Biochemist: The target is a bacterial transcriptional regulator of the AraC family.

Its sequence is: MTSKPDQEQRLRDLKLLRKVKDRIDREYAQPLDVEALARGVHMSAGHLSREFRKAYGEPPYSYLMTRRVERAMTLLRRGDLSVTDICFAVGFGSLGTFSTRFSELVGMSPRVYRDKATSGGAGIPPCVSKQVTRPVRNREAKVPDPYIG

The starting minibinder is: DKKKLKKKLEKLEKEKKKMKDKQIIFQKMTKNFNAKNPKTTGTGPWNTDGHIYAFERYIATRDMQDDIEHKLLKIAEELDD

Folding the sequences together gives this model.
């Protein structure tokens, strides 16, 4: 057995875990079926959850909620959508769950965040942020926006 | 040259470890804000801004980890082929 077999196995496992992560990043606004994701990489749901947490710090469902909240923050800073519209656009099924998850991660409600972001200097205009804007990766899905093209 | 690729792989694995260490720190900071300030009122200048900062840094470390892992896997495939 060569000195690389364990490293090669961990890299193969990472490749599988990244398939799951990339799908979540791409389809964050869709319902998540952890058992279907686990089947697609030939793991049990429990095994996937443990390995995903080791690799990314959160189990898949928690990772999804974090991504949804991060996308919601971007939309709230624009200030042109209601909290309700943003909630459903990023894939939450209820305002209650959205508000709870958002507050846990961000430290304030979505409404308070939006009010602060719009009263405290407005969001960054698109032209100011062009140099830091990267091409959208296929692993990242954005809420429909006429400016993503 | 496989020796160059192995050095790149080792460098990227070291960078990944550093990024994961930062990720853990910012994730714990976010949780500690919740645990020590269960009712955040937004009154202190650093309470809510610090919470937002910790969360945004956590997300940034996740994105950076993703980029590092992509490079790692590309180099690893070249090494084994």
């Amino acid at each position: 057995m060569t000195s690389k077999p364990d490293q090669e196995q961990r890299l193969r496992d990472l490749k599988l875990l990244r398939k799951v992560k990339d799908r979540i990043d791409r389809e964050y606004a869709q319902p998540l079926d952890v058992e279907a994701l686990a089947r697609g990489v030939h793991m049990s749901a429990g095994h996937l959850s443990r390995e995903f947490r080791k690799a990314y710090g959160e189990p898949p469902y928690s990772y999804l909620m974090t991504r949804r909240v991060e996308r919601a923050m971007t939309l709230l800073r624009r200030g042109d959508l209601s909290v309700t519209d943003i909630c459903f656009a990023v894939g939450f099924g209820s305002l209650g769950t959205f508000s709870t998850r958002f507050s846990e991660l961000v430290g304030m409600s979505p409404r308070v965040y939006r009010d602060k972001a719009t009263s405290g200097g407005a969001g960054i205009p698109p032209c100011v942020s062009k140099q830091v804007t990267r091409p959208v990766r296929n692993r990242e899905a954005k809420v429909p926006d006429p400016y993503i093209g | 040259d496989k020796k160059k690729l192995k050095k790149k792989l080792e460098k990227l694995e070291k960078e990944k470890k550093k990024m994961k260490d930062k990720q853990i720190i910012f994730q714990k900071m976010t949780k500690n804000f919740n645990a020590k300030n269960p009712k955040t009122t937004g009154t202190g200048p650093w309470n809510t801004d610090g919470h937002i900062y910790a969360f945004e840094r956590y997300i940034a470390t996740r994105d950076m980890q993703d980029d590092i892992e992509h490079k790692l896997l590309k180099i690893a495939e070249e090494l084994d082929d």

All structures and binding effects discussed here are predicted rather than measured. What does Lys17Glu/His70Lys do?

Structural biologist: It is predicted to boost binding and becomes the parent sequence. Binder position 17 has no stable contact either way. Lys70 packs against target Arg18, which histidine only grazed, despite their like charges. The binder also shifts, gaining hydrogen bonds to the target backbone at Ala55 and Tyr56, so neither replacement can take sole credit.

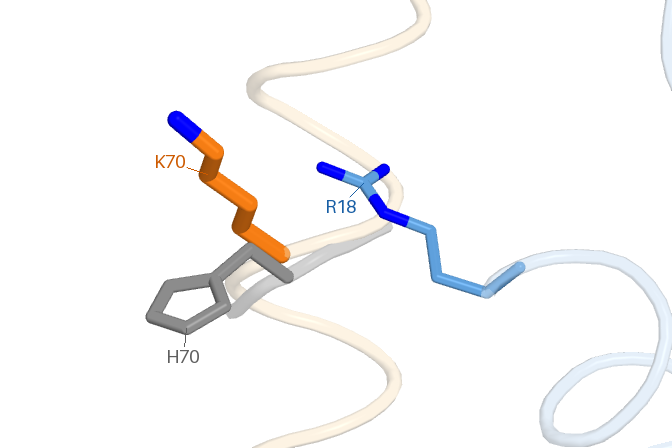
His70Lys beside target Arg18, with the old side chain gray, the new one orange and the target blue. Each close-up shows one of several predicted models, with close polar atoms joined by dashes; a bond that most other predictions lack is treated as absent in the text.

Biochemist: What about Glu13Asp/Asp63Glu?

Structural biologist: That mutant ranks worse. Binder position 13 keeps its salt bridge to target Arg10, and 63 stays near the like-charged target Glu70. The cost may lie in a shift that breaks hydrogen bonds to target Glu58 and Thr66.

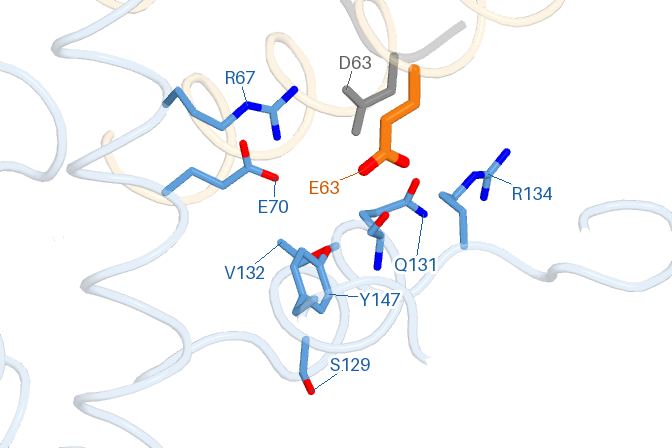
Asp63Glu with target residues including Arg67 and Glu70.

Biochemist: And Gln27Glu/Lys70Arg?

Structural biologist: It ranks far worse. Binder Gln27 hydrogen-bonds to target Glu58, whereas glutamate puts two negative charges together, a plausible penalty. Arg70 also loses packing against target Arg18 while staying near its positive charge.

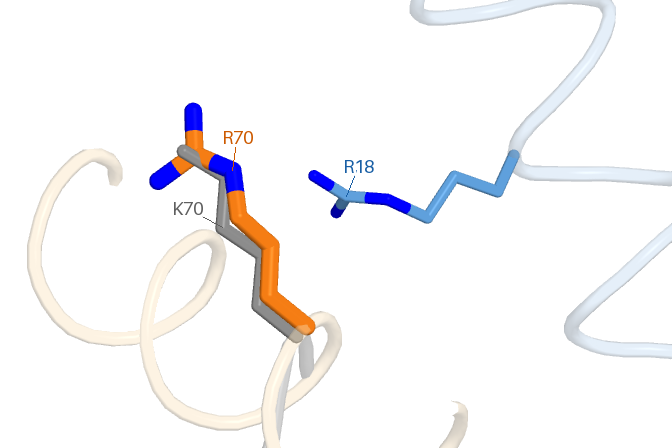
Lys70Arg beside target Arg18.

Biochemist: How does Ile24Leu/Glu56Ala fare?

Structural biologist: Predicted binding is essentially unchanged. Leucine rests against target Gly57 as isoleucine does, and binder position 56 only brushes target Val128 with either side chain.

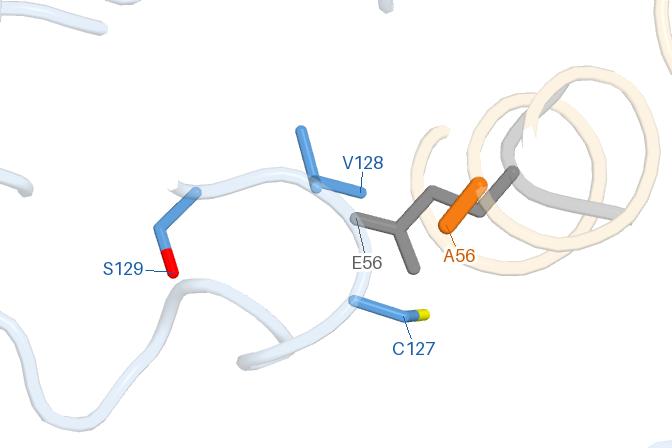
Glu56Ala near target Cys127, Val128 and Ser129.

Biochemist: And Ile24Leu/Lys70Glu?

Structural biologist: It ranks level with the parent sequence. Leu24 now only grazes target Gly57. Glu70 has the charge to complement target Arg18 but hardly reaches it, and forms no salt bridge.

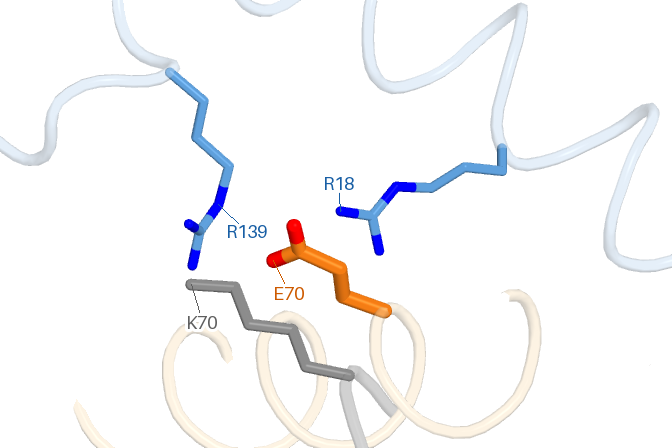
Lys70Glu with target Arg18 and Arg139.

Biochemist: What happens with Phe55Val/Ala76Met?

Structural biologist: It is predicted to diminish binding sharply. Binder Phe55 lies against target Thr66, Val69, Met73, Leu105 and Val106, a largely hydrophobic patch that the smaller valine scarcely reaches. Met76 keeps alanine's contact with target Leu11, so the missing ring is the likelier cause.

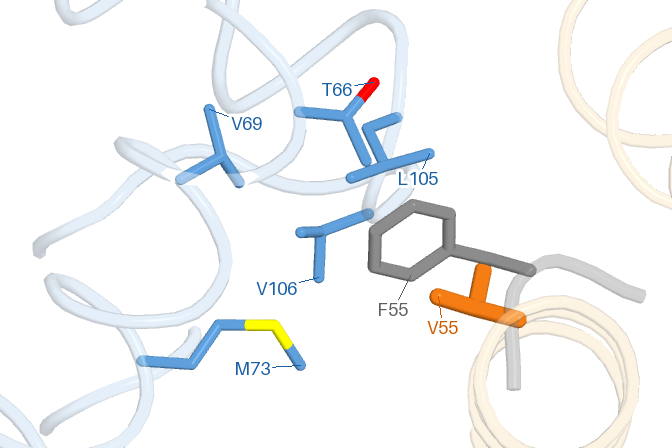
Phe55Val facing target Thr66, Val69, Met73, Leu105 and Val106.

Biochemist: His51Arg/Ile59Leu?

Structural biologist: This mutant ranks worse. Binder His51 hydrogen-bonds to the backbone of target Glu104 and packs against Val106 and Gly107; arginine retains only the Gly107 contact. Leu59 preserves packing with target Glu70, which points toward position 51.

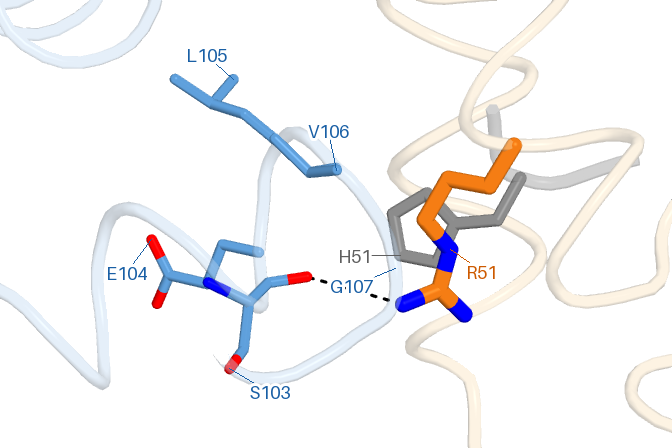
His51Arg beside target Ser103 through Gly107.

Biochemist: What about Gln23His/His51Met?

Structural biologist: Predicted binding diminishes. Methionine keeps the packing against target Val106 and Gly107 but cannot donate the hydrogen bond to Glu104. Binder His23 also loses glutamine's bond to the backbone of target Tyr56. Either loss could matter.

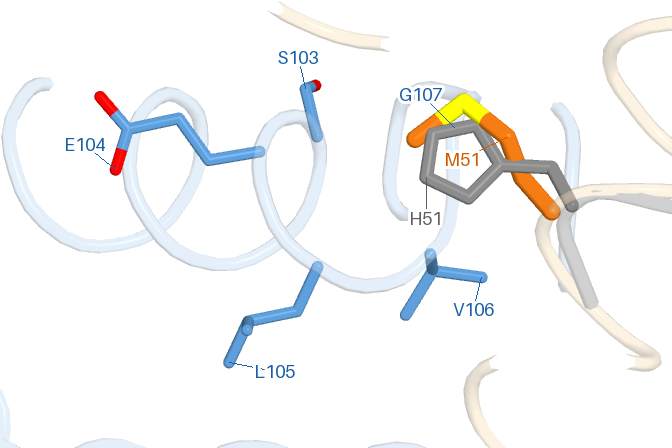
His51Met beside target Ser103 through Gly107.

Biochemist: And His51Thr/Glu69Pro?

Structural biologist: It ranks far worse, and its placement is too uncertain to read new contacts. In the parent sequence, Glu69 forms a salt bridge with target Arg18 and a hydrogen bond with target Tyr56. Proline can supply neither and may disrupt the binder's second helix, while the His51 ring is gone too.

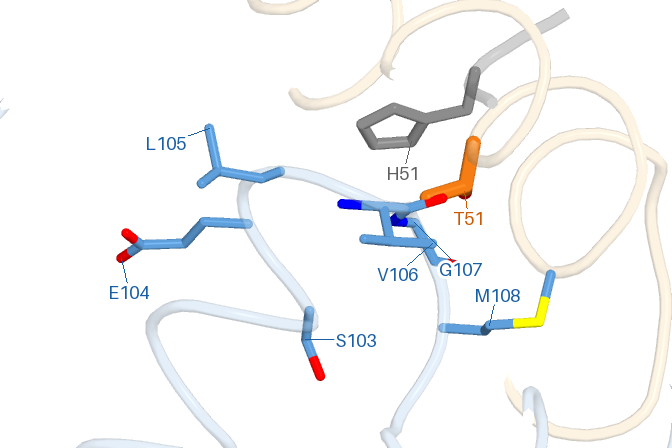
His51Thr, laid onto the parent's pose, near target Ser103 through Met108.

Biochemist: What does Lys20Val/Asn37Arg do?

Structural biologist: It ranks better and becomes the parent sequence. Val20 gives up a hydrogen bond to the backbone of target Lys54, and Arg37, at a previously unengaged loop position, only skims target Ser103, Gly107 and Met108. That hardly explains a gain. The benefit may come from a shift that sets binder Thr43 against target Ser99 and Ser103, with a backbone hydrogen bond to Ser109.

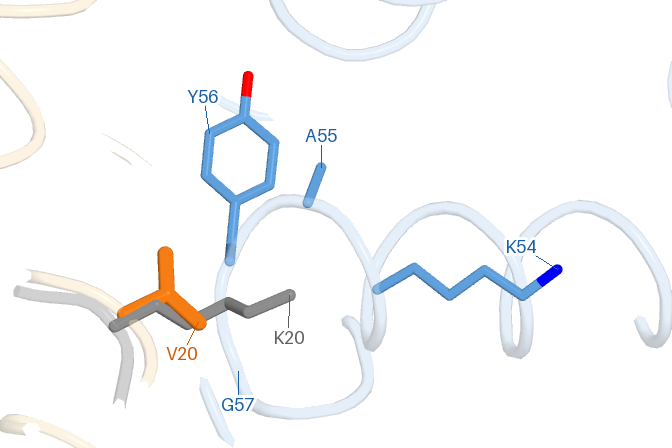
Lys20Val beside target Lys54 through Gly57.

Biochemist: How about Thr48Gln/Glu56Leu?

Structural biologist: It is predicted to diminish binding. Gln48 keeps contact with target Met108 and adds a hydrogen bond to Lys116, while Leu56 newly meets target Gln131 and Val132. However, the binder moves, losing its Thr43 packing and its Asn34 bond to target Glu104, which may outweigh those gains.

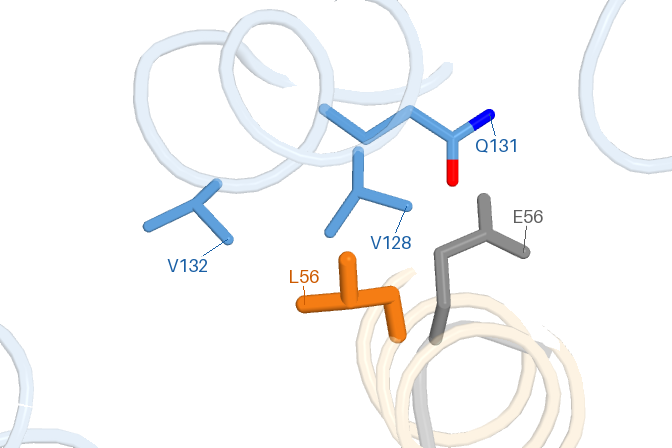
Glu56Leu with target Val128, Gln131 and Val132.

Biochemist: Arg62Lys/Asp80Ile?

Structural biologist: The ranking hardly moves. Binder position 62 switches its salt bridge from target Glu70 to Glu58, and position 80 trades one with target Lys15 for packing against Glu8 and Leu11. These exchanges may balance out.

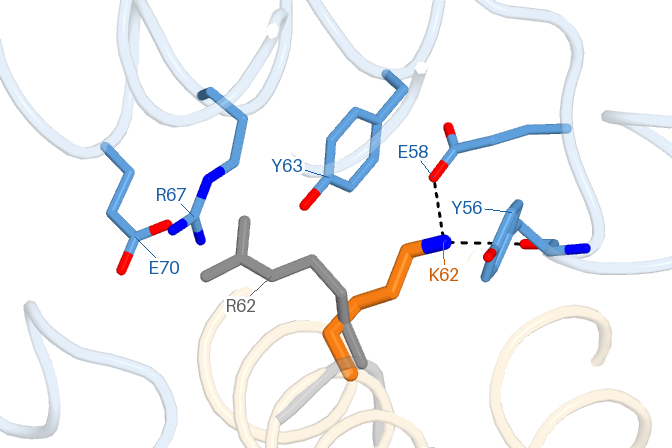
Arg62Lys among target Tyr56, Glu58, Tyr63, Arg67 and Glu70.

Biochemist: And Thr30Val/His51Thr?

Structural biologist: That ranks worse. Val30 still contacts target Leu105, but Thr51 loses histidine's hydrogen bonds to the target backbone at Glu104 and Leu105, perhaps because it is too short. Binder Thr43 loses its contacts as well.

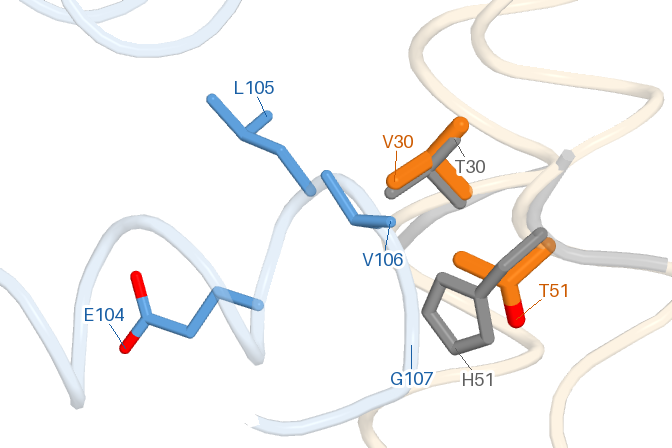
His51Thr and Thr30Val near target Glu104 through Gly107, with the old binder laid onto the new pose.

Biochemist: What comes of Ile52Leu/Asp66Ala?

Structural biologist: Predicted binding stays about the same. Binder position 52 moves from target Cys127 to Met108 and Pro125. Ala66 gives up salt bridges to target Arg18 and Lys21, though its backbone bonds to Arg18, suggesting those bridges are dispensable here.

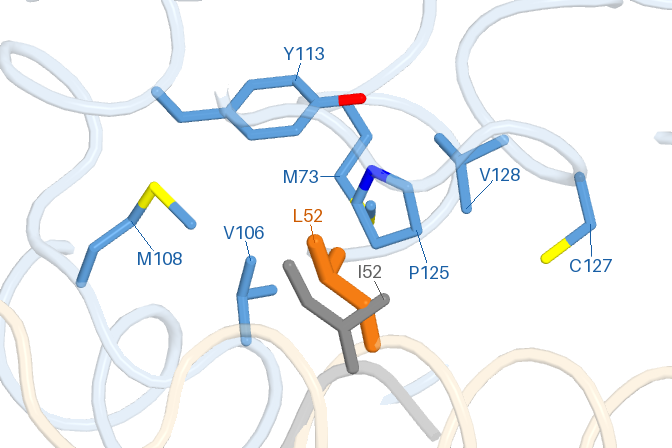
Ile52Leu with target residues including Met108, Pro125 and Cys127.

Biochemist: Thr48Phe/Glu69Val?

Structural biologist: This one ranks far worse. Val69 still packs against target Leu14 and Tyr56 but loses the salt bridge to Arg18 and the hydrogen bond to Tyr56. Phe48 loses threonine's contact with target Met108. Packing alone seems insufficient at 69, though both replacements may contribute.

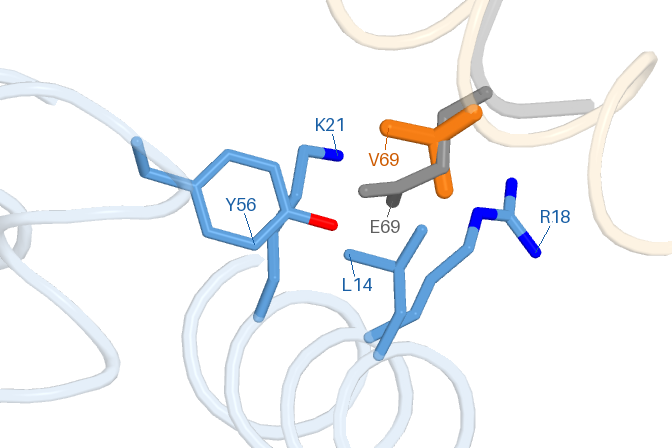
Glu69Val among target Leu14, Arg18, Lys21 and Tyr56.

Biochemist: How does Ile52Leu/Met64Ile compare?

Structural biologist: It ranks alongside the parent sequence. Leu52 exchanges target Cys127 for neighbouring Val128, another hydrophobic contact, and binder position 64 has no lasting contact before or after.

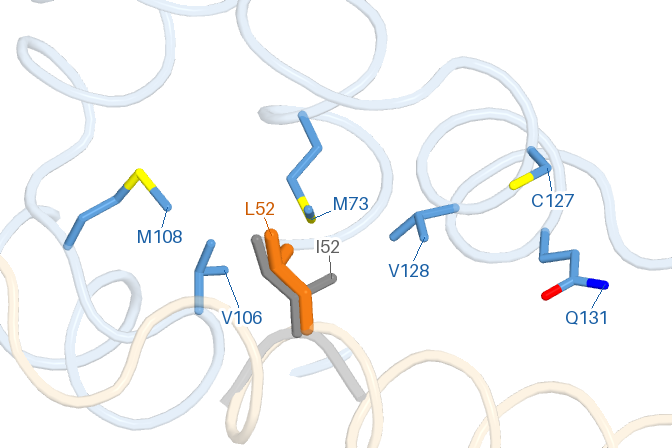
Ile52Leu with target residues including Cys127 and Val128.

Biochemist: And Glu10Gln/Gln65Ile?

Structural biologist: Little change in binding is predicted. Binder position 10 still just brushes target Gln7. Ile65 lies against target Tyr56 as glutamine does, so that contact apparently needs no amide.

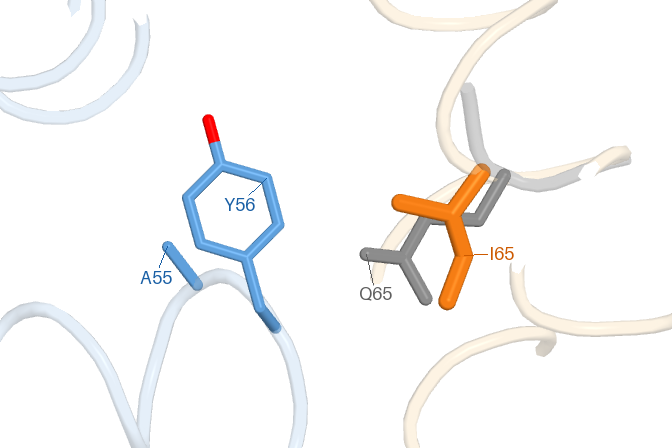
Gln65Ile beside target Ala55 and Tyr56.

Biochemist: What about Thr48Gln/His51Gln?

Structural biologist: The mutant ranks worse. Gln51 keeps the hydrogen bond to target Glu104 but not to Leu105, and Gln48 again reaches target Lys116. Binder Thr43 loses its contacts, so both a disengaged loop and an imperfect histidine substitute may count.

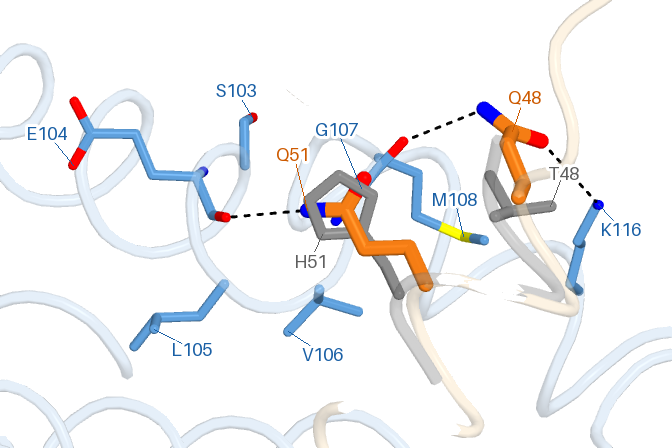
His51Gln and Thr48Gln with target Ser103 through Met108 and Lys116.

Biochemist: And Arg62Gln/Asp80Gly?

Structural biologist: It is predicted to diminish binding. Gln62 exchanges the salt bridge to target Glu70 for hydrogen bonds to Glu58 and Arg67. Gly80 loses the bridge to target Lys15 and, unlike isoleucine, offers no packing in return, which may help explain the drop.

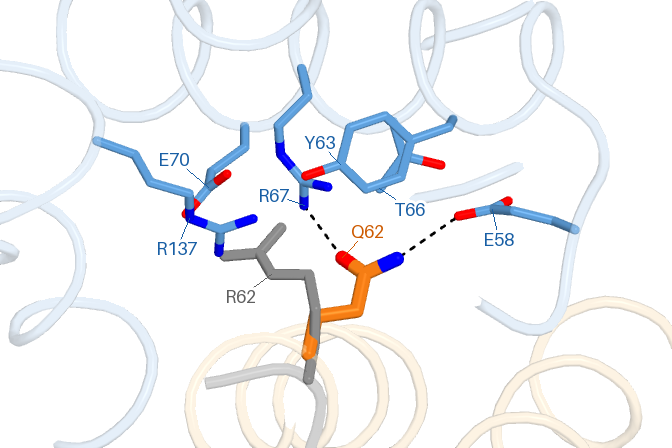
Arg62Gln with target residues including Glu58, Arg67 and Glu70.

Biochemist: Which design is best overall?

Structural biologist: The one carrying Lys17Glu/Lys20Val/Asn37Arg/His70Lys, which ranks far better than the start and has a confidently predicted interface.

Its sequence is: DKKKLKKKLEKLEKEKEKMVDKQIIFQKMTKNFNAKRPKTTGTGPWNTDGHIYAFERYIATRDMQDDIEKKLLKIAEELDD

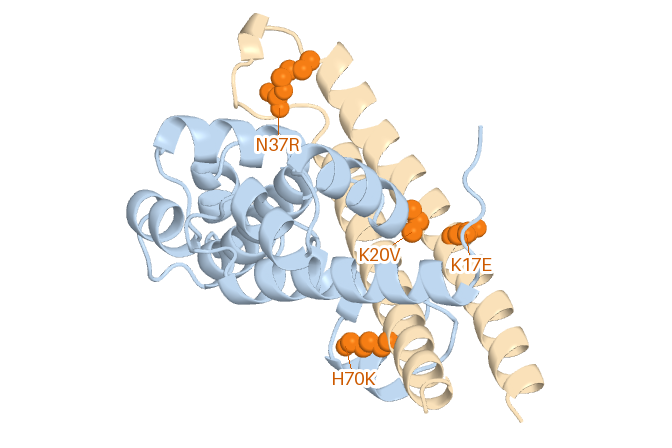
The final complex, with the target pale blue, the binder pale orange and side chains differing from the start as orange spheres.

Biochemist: What does this target want from a binder?

Structural biologist: The replacements come in pairs, so individual roles are inferred. On the binder's second helix, the predictions favor a large hydrophobic ring at 55 against target Met73 and Leu105, histidine at 51 bonding to the target backbone at Glu104 and Leu105, and glutamate at 69 engaging target Arg18 and Tyr56. They also favor a neutral hydrogen-bonding side chain at 27, opposite target Glu58, and a pose that seats the binder's Thr43 loop against the target.

Binder positions 10, 24, 52, 64, 65 and 66 tolerate the replacements seen here. The predictions argue against shrinking Phe55, replacing His51, removing the carboxylate at 69 or adding one at 27. New contacts, such as those of Gln48, appear not to pay when the Thr43 loop loses its packing.